Student: The target is a GIY-YIG nuclease family protein from Morganellaceae: MTQLTVKTHSSVTEAPTMTSLEMVDYINAIAKVSDDAKTIDELNWCLDSIEKLRQSLPDKYRPLCKAIFCHTNSMLSSRIAGETESENEEGIYVIEFDDGYVKIGMTGNFPHRLRVVANQTAAKVIRKEFIPCSNPSKVESMVHRHFCDVRGNGEFFKASFDDCLHIAKAWASKYSSGKPFPK

The starting minibinder is: MEEKYTDEDLEEVLNKMEKIQEKIEKSDSDEEYDKYQKKLKKYVKLGREIAIDLLLQEAEEEQ

Backbone model:
Amino acid sequence: MTQLTVKTHSSVTEAPTMTSLEMVDYINAIAKVSDDAKTIDELNWCLDSIEKLRQSLPDKYRPLCKAIFCHTNSMLSSRIAGETESENEEGIYVIEFDDGYVKIGMTGNFPHRLRVVANQTAAKVIRKEFIPCSNPSKVESMVHRHFCDVRGNGEFFKASFDDCLHIAKAWASKYSSGKPFPK
Amino acid sequence: MEEKYTDEDLEEVLNKMEKIQEKIEKSDSDEEYDKYQKKLKKYVKLGREIAIDLLLQEAEEEQ
């Protein structure tokens, strides 16, 4: 990949750094890995490469790059989530993203929730935890209140994963006997 | 190889992908999620093919 100096665009300060043929080669390289991806590392490489491509392509291709990124990210998250064979209990989840935000929410089906969240975001999931508890709605409210000063859009918080997890566990233990919420 | 894609073809695929992503977001089950993810995968492959074709046409015009 050529890093520098495409001077075919004398009047535009934001000129692309890639030629059209280089962009085609890059798209094909990403597709080959994505179609045959066997590991989390390969999927992470694809996500990083799609983001670089998005920044280099003309504006008309950027929505396509975003859609491909989100689809690839959902594949990654499904692989990370894929070990759970039993129904998830009700509880609270904490998910760290590579953009410095942590999502804190509640669910009755964490593997499904994790797949949906990964499909909706352009940020990669770094770490995740699920904490079963009897009153997840109350626990969520208390945890959100604790981090209210660092809250971004929605249920995202600019705080460390470890802090969020510690506080979430503390509140969950107050409302949990170690079993799922009664059906 | 005989057919050339257009910018309108790209827009059409992007619109279809967007609608499928909305269905995935609203899914209530893993079965519904997987159904729409499979459809989305087909459009991801088509979108890449269209982008490659459009970029190749641009490369010819740059000569």
């Amino acid at each position: 990949m050529t890093q520098l100096t495409v001077k075919t665009h004398s009047s535009v300060t934001e000129a692309p750094t890639m030629t059209s043929l280089e962009m085609v080669d890059y798209i094909n390289a990403i597709a080959k890995v994505s179609d045959d991806a066997k590991t989390i590392d390969e999927l992470n490489w694809c996500l990083d490469s799609i983001e670089k491509l998005r920044q280099s392509l003309p504006d008309k291709y950027r929505p396509l790059c975003k859609a491909i990124f989100c689809h690839t990210n959902s594949m990654l998250s499904s692989r990370i989530a894929g070990e759970t064979e039993s129904e998830n209990e009700e509880g609270i989840y904490v998910i760290e993203f590579d953009d410095g935000y942590v999502k804190i929410g509640m669910t009755g089906n964490f593997p499904h929730r994790l797949r949906v969240v990964a499909n909706q975001t352009a940020a990669k999931v770094i770490r995740k935890e699920f904490i079963p508890c009897s009153n997840p709605s109350k626990v969520e409210s208390m945890v959100h209140r604790h981090f209210c000063d660092v809250r971004g859009n929605g249920e995202f918080f600019k705080a460390s994963f470890d802090d969020c997890l510690h506080i979430a566990k503390a509140w969950a233990s107050k409302y949990s006997s170690g079993k799922p919420f009664p059906k | 190889m005989e057919e050339k894609y257009t910018d309108e073809d790209l827009e059409e695929v992007l619109n279809k992908m967007e609608k499928i992503q909305e269905k995935i977001e609203k899914s209530d089950s893993d079965e519904e999620y997987d159904k729409y993810q499979k459809k989305l995968k087909k459009y991801v492959k088509l979108g890449r093919e269209i982008a490659i074709d459009l970029l190749l046409q641009e490369a010819e015009e740059e000569q």

All structures and effects on binding here come from computer prediction, and none was measured in a laboratory.

What happens with glutamate in place of the binder's Asp7 and serine in place of Leu55?

Tutor: That candidate is predicted to bind far worse, so the starting design stays. Asp7 forms a salt bridge with target Lys60, while Leu55, on the second helix, nestles among target Ser20, Met23, Val24, Leu57 and Tyr61. Small, polar serine probably suits that largely greasy patch poorly, but the mutant cannot be placed reliably, and neither mutation is isolated.

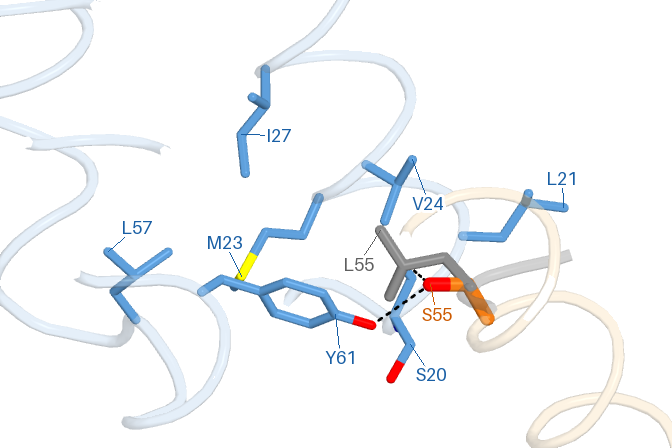
Serine (orange) in place of Leu55 (gray), with target residues including Met23, Val24 and Tyr61 in blue. Here and below, any dashes link polar atoms that lie close in one sampled model; only those that persist from model to model count as bonds in the text.

Student: And glutamate in place of Arg48, with valine in place of Ile52?

Tutor: This comes out ahead in the prediction and becomes the running best. Arg48 touches target Ile27 and Ala31 and pairs with Asp35; glutamate instead lies against Ile27 and Ile68. Valine keeps isoleucine's contacts with target Val24 and Ile27. Shorter side chains may fit better here, despite the lost salt bridge.

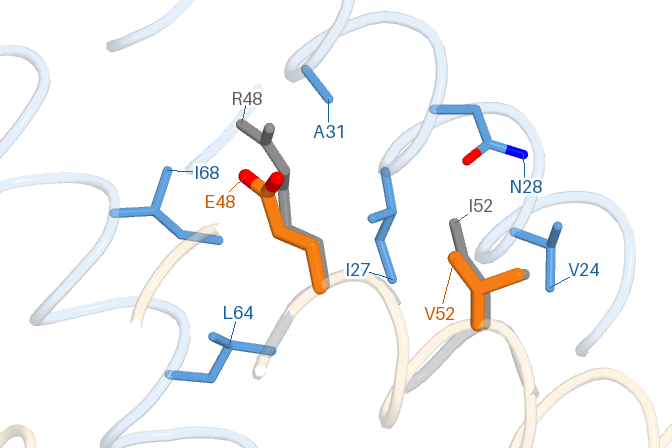
Glutamate in place of Arg48 and valine in place of Ile52, near target Val24, Ile27 and Ile68.

Student: What about leucine in place of Gly47?

Tutor: Computed binding goes down sharply, so glycine stays. It only grazes target Leu64. Leucine presses against that residue, but Leu14 and Met17 on the binder's first helix lose their hold on it, suggesting that the added bulk crowds them out.

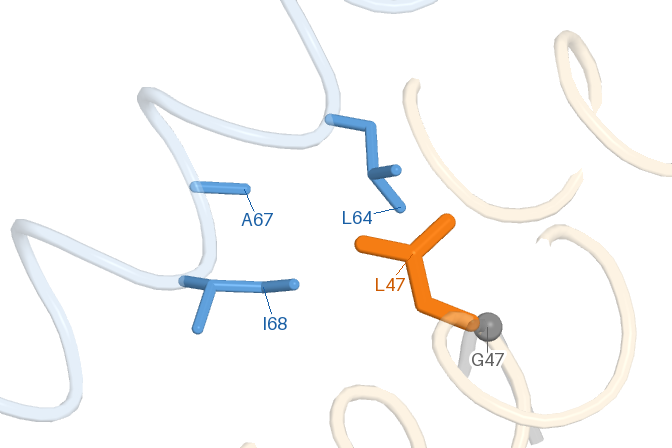
Leucine in place of Gly47, near target Leu64, Ala67 and Ile68.

Student: Lysine in place of Glu48, and methionine in place of Glu58?

Tutor: The pair is predicted to impair binding and is dropped. Lysine keeps glutamate's contacts and adds target Ala31, but two salt bridges disappear: binder Glu58 with target Lys60, and binder Lys45 with target Asp35. Either loss could contribute.

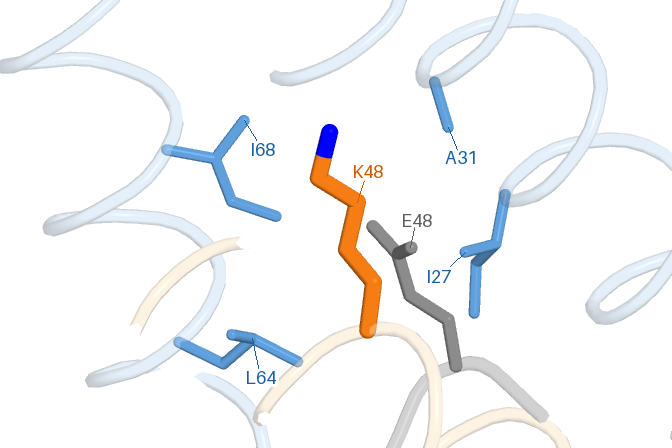
Lysine in place of Glu48, near target Ile27, Ala31 and Ile68.

Student: How about valine in place of Leu10, with lysine in place of Val44?

Tutor: Computed binding is about level, and the running best stands. The shorter valine keeps target Tyr61 but loses Lys60. The new lysine reaches target His71 as well as Ala67 and Ile68, and the binder shifts its position without net benefit.

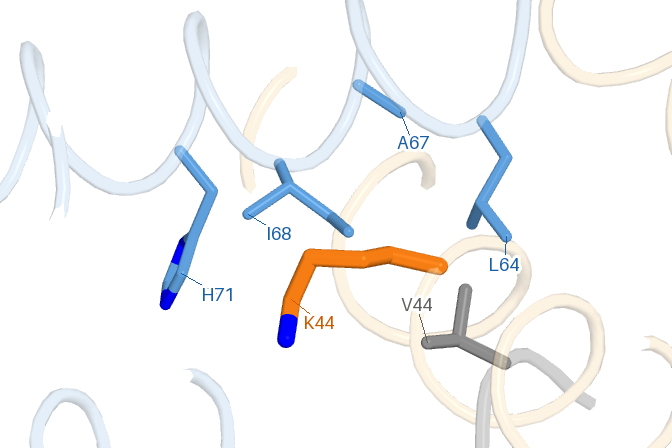
Lysine in place of Val44, near target Ala67, Ile68 and His71.

Student: And methionine in place of Lys45?

Tutor: It is predicted to be tolerated, but is not kept. Uncharged methionine gives up the salt bridge to target Asp35 and finds no lasting partner. That bridge seems dispensable, although new contacts elsewhere, including binder Leu54 against target Tyr61, may compensate.

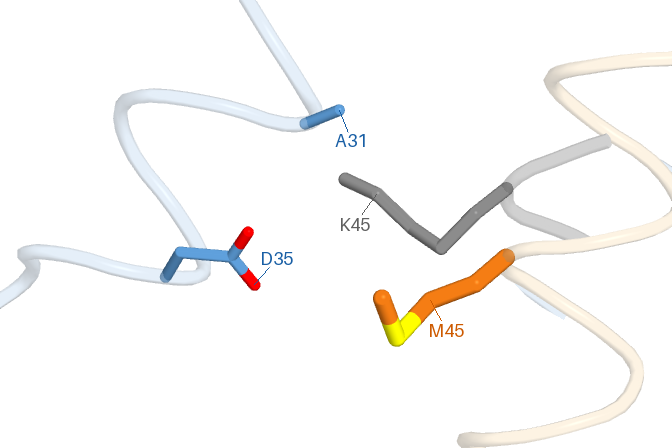
Methionine in place of Lys45, near target Ala31 and Asp35.

Student: What does methionine in place of Gln21 do?

Tutor: It is predicted to improve binding and joins the running best. On the first helix, glutamine rests against target Ala67; methionine spans Lys66, Ala67 and Cys70. A flexible, nonpolar side chain plausibly suits this surface of alanine, cysteine and lysine's hydrocarbon stem. Binder Ser27 and Asp30 also gain hydrogen bonds to target His112.

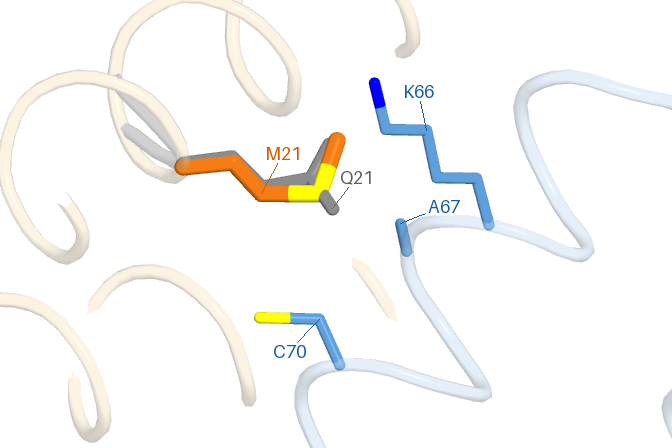
Methionine in place of Gln21, near target Lys66, Ala67 and Cys70.

Student: What about glutamate in place of Met17, histidine in place of Gln37 and alanine in place of Leu55?

Tutor: This candidate comes out far behind in the prediction and is discarded. Glutamate keeps target Ala67 but loses Leu64, while histidine adds contact with target Cys70 and a hydrogen bond to Ser74. Alanine hardly reaches the patch that Leu55 fills. Lost hydrophobic packing is a likely cause, echoing the serine candidate, though the blame cannot be divided.

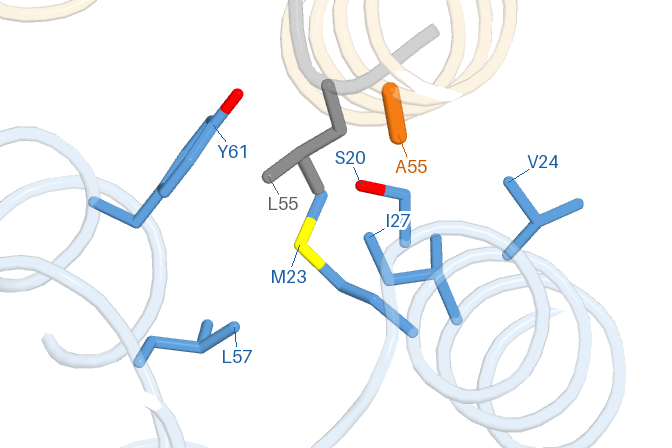
Alanine in place of Leu55, near target Met23, Val24 and Tyr61.

Student: Glutamate in place of Leu14, phenylalanine in place of Ile24 and glutamine in place of Glu25?

Tutor: Predicted binding hardly moves, so none is adopted. Glutamate keeps target Pro63 and trades packing against Leu64 for a hydrogen bond to its backbone. Phenylalanine settles against target Cys70, Ser74 and Asn119, where isoleucine makes little contact, but glutamine loses Glu25's hydrogen bond to target Gln120. Gains and losses may cancel.

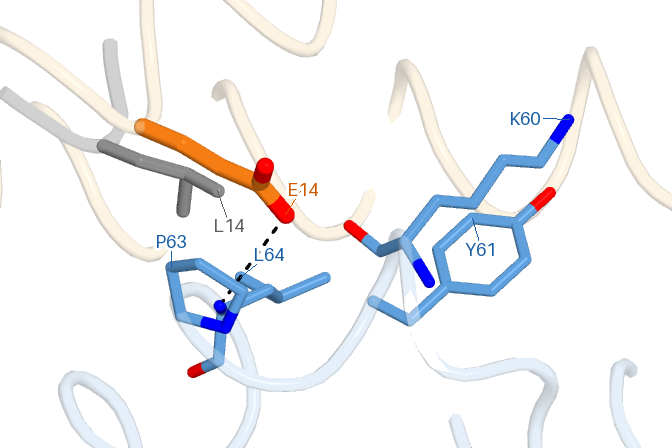
Glutamate in place of Leu14, near target Pro63 and Leu64.

Student: And leucine in place of Met17, threonine in place of Asp30 and lysine in place of Leu46?

Tutor: Together they are predicted to be advantageous, and all enter the running best. Leucine keeps target Ala67 but loses Leu64. Threonine gives up a hydrogen bond to target His112 and a salt bridge to Arg115, and position 46 has no lasting target contact either way. Although binder Gln37 gains a hydrogen bond to target Ser74, the contacts do not readily explain the improvement.

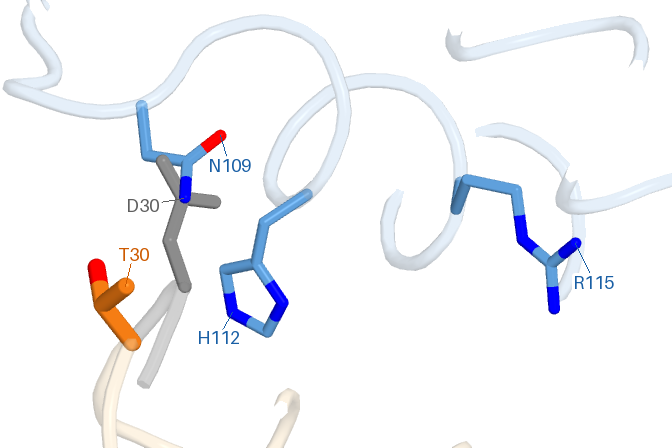
Threonine in place of Asp30, near target Asn109, His112 and Arg115.

Student: What happens with glycine in place of Leu14?

Tutor: It is predicted to be tolerated, without displacing the running best. Leucine's packing against target Pro63 and Leu64 largely vanishes, but binder Glu18 and Leu17 pick up those residues, perhaps covering the gap.

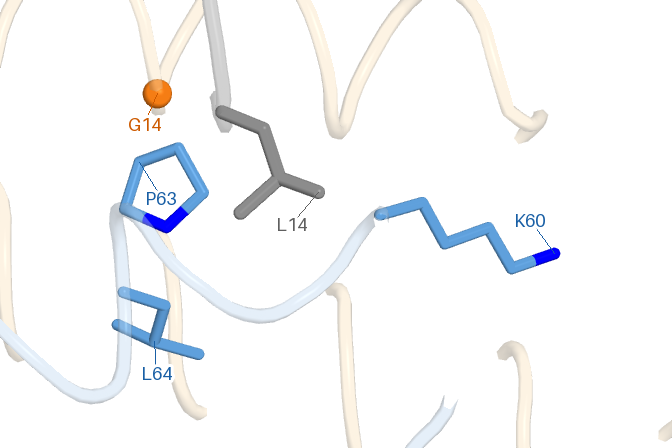
Glycine in place of Leu14, near target Lys60, Pro63 and Leu64.

Student: Isoleucine in place of Val44?

Tutor: The prediction is about even, so valine stays. Isoleucine adds target His71 to the contacts with Ala67 and Ile68. As with lysine here, the longer reach brings no evident reward.

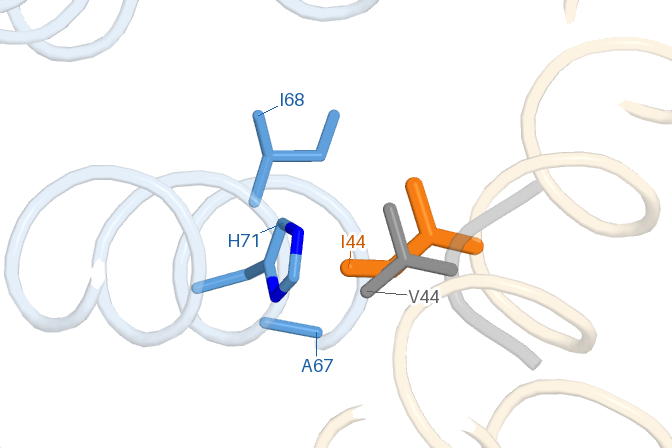
Isoleucine in place of Val44, near target Ala67, Ile68 and His71.

Student: And isoleucine in place of Leu14?

Tutor: Computed binding is essentially unchanged, and leucine remains. Isoleucine holds target Pro63 but lets go of Leu64. Alongside the glutamate and glycine candidates, this suggests a permissive position.

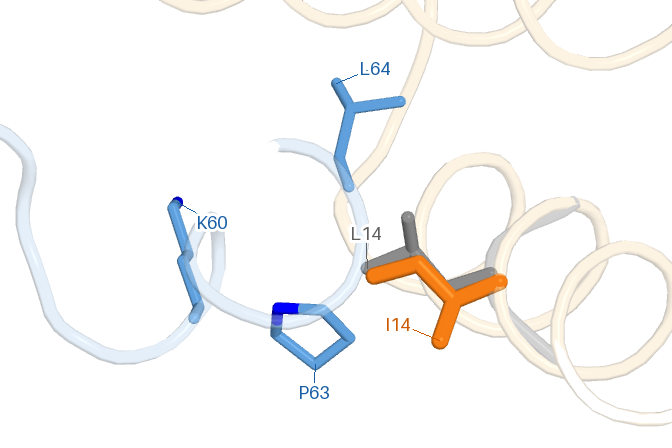
Isoleucine in place of Leu14, near target Lys60, Pro63 and Leu64.

Student: How does aspartate in place of Glu58 fare?

Tutor: It is predicted to bind about equally well and is not carried forward. In the running best, Glu58 no longer pairs with target Lys60 and merely brushes Ser20. Aspartate does likewise with the same charge, so there seems little to lose.

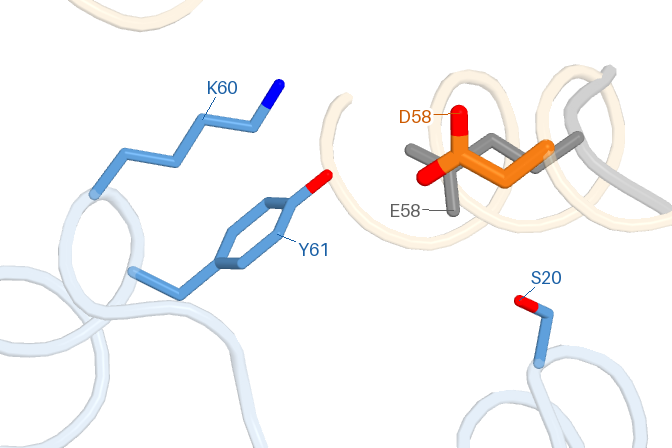
Aspartate in place of Glu58, near target Ser20, Lys60 and Tyr61.

Student: What about glycine in place of Leu10, arginine in place of Gly47 and alanine in place of Leu56?

Tutor: The combination is predicted to be very damaging and is rejected. Glycine loses Leu10's contacts with target Lys60 and Tyr61, and alanine scarcely reaches target Val24, which Leu56 covers. Arginine pushes against target Leu64, as leucine does at position 47. Both stripped packing and crowding may contribute.

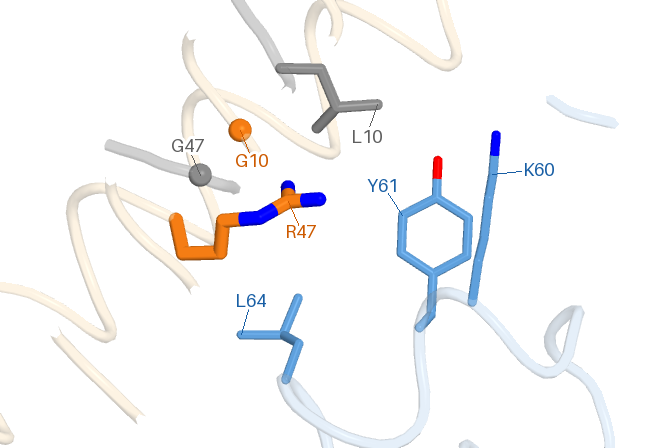
Glycine in place of Leu10 and arginine in place of Gly47, near target Lys60, Tyr61 and Leu64.

Student: Which design is best overall?

Tutor: The one carrying Leu17, Met21, Thr30, Lys46, Glu48 and Val52. It is predicted to bind far better than the start, with a confidently modelled interface. Its sequence is: MEEKYTDEDLEEVLNKLEKIMEKIEKSDSTEEYDKYQKKLKKYVKKGEEIAVDLLLQEAEEEQ

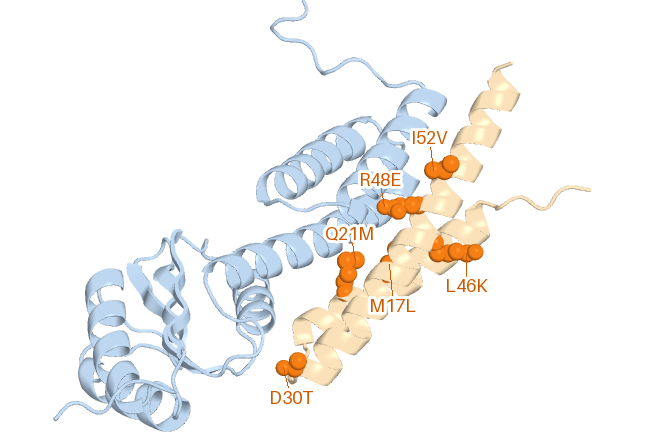
The final complex, with the target pale blue, the binder pale orange and the mutated side chains as orange spheres.

Student: So what does this target want from a binder?

Tutor: The predictions favor nonpolar packing from both binder helices. On the second, Leu55 fills the patch around target Met23, Val24 and Tyr61, supported by Ala51, Val52, Leu54 and Leu56. Valine suffices at position 44, and glutamate at 48 is favored in company with Val52. On the first helix, Leu10 covers target Tyr61 and Leu17 meets Ala67, while the long, nonpolar Met21, against target Lys66, Ala67 and Cys70, gives the only predicted gain traced to a single mutation.

Binder position 14 accepts varied side chains, and the salt bridges from positions 30 and 45 appear optional. The predictions argue against bulk at Gly47, which faces target Leu64. They also disfavor shrinking Leu55, or stripping Leu10 and Leu56 together, although that evidence comes only from combined mutations.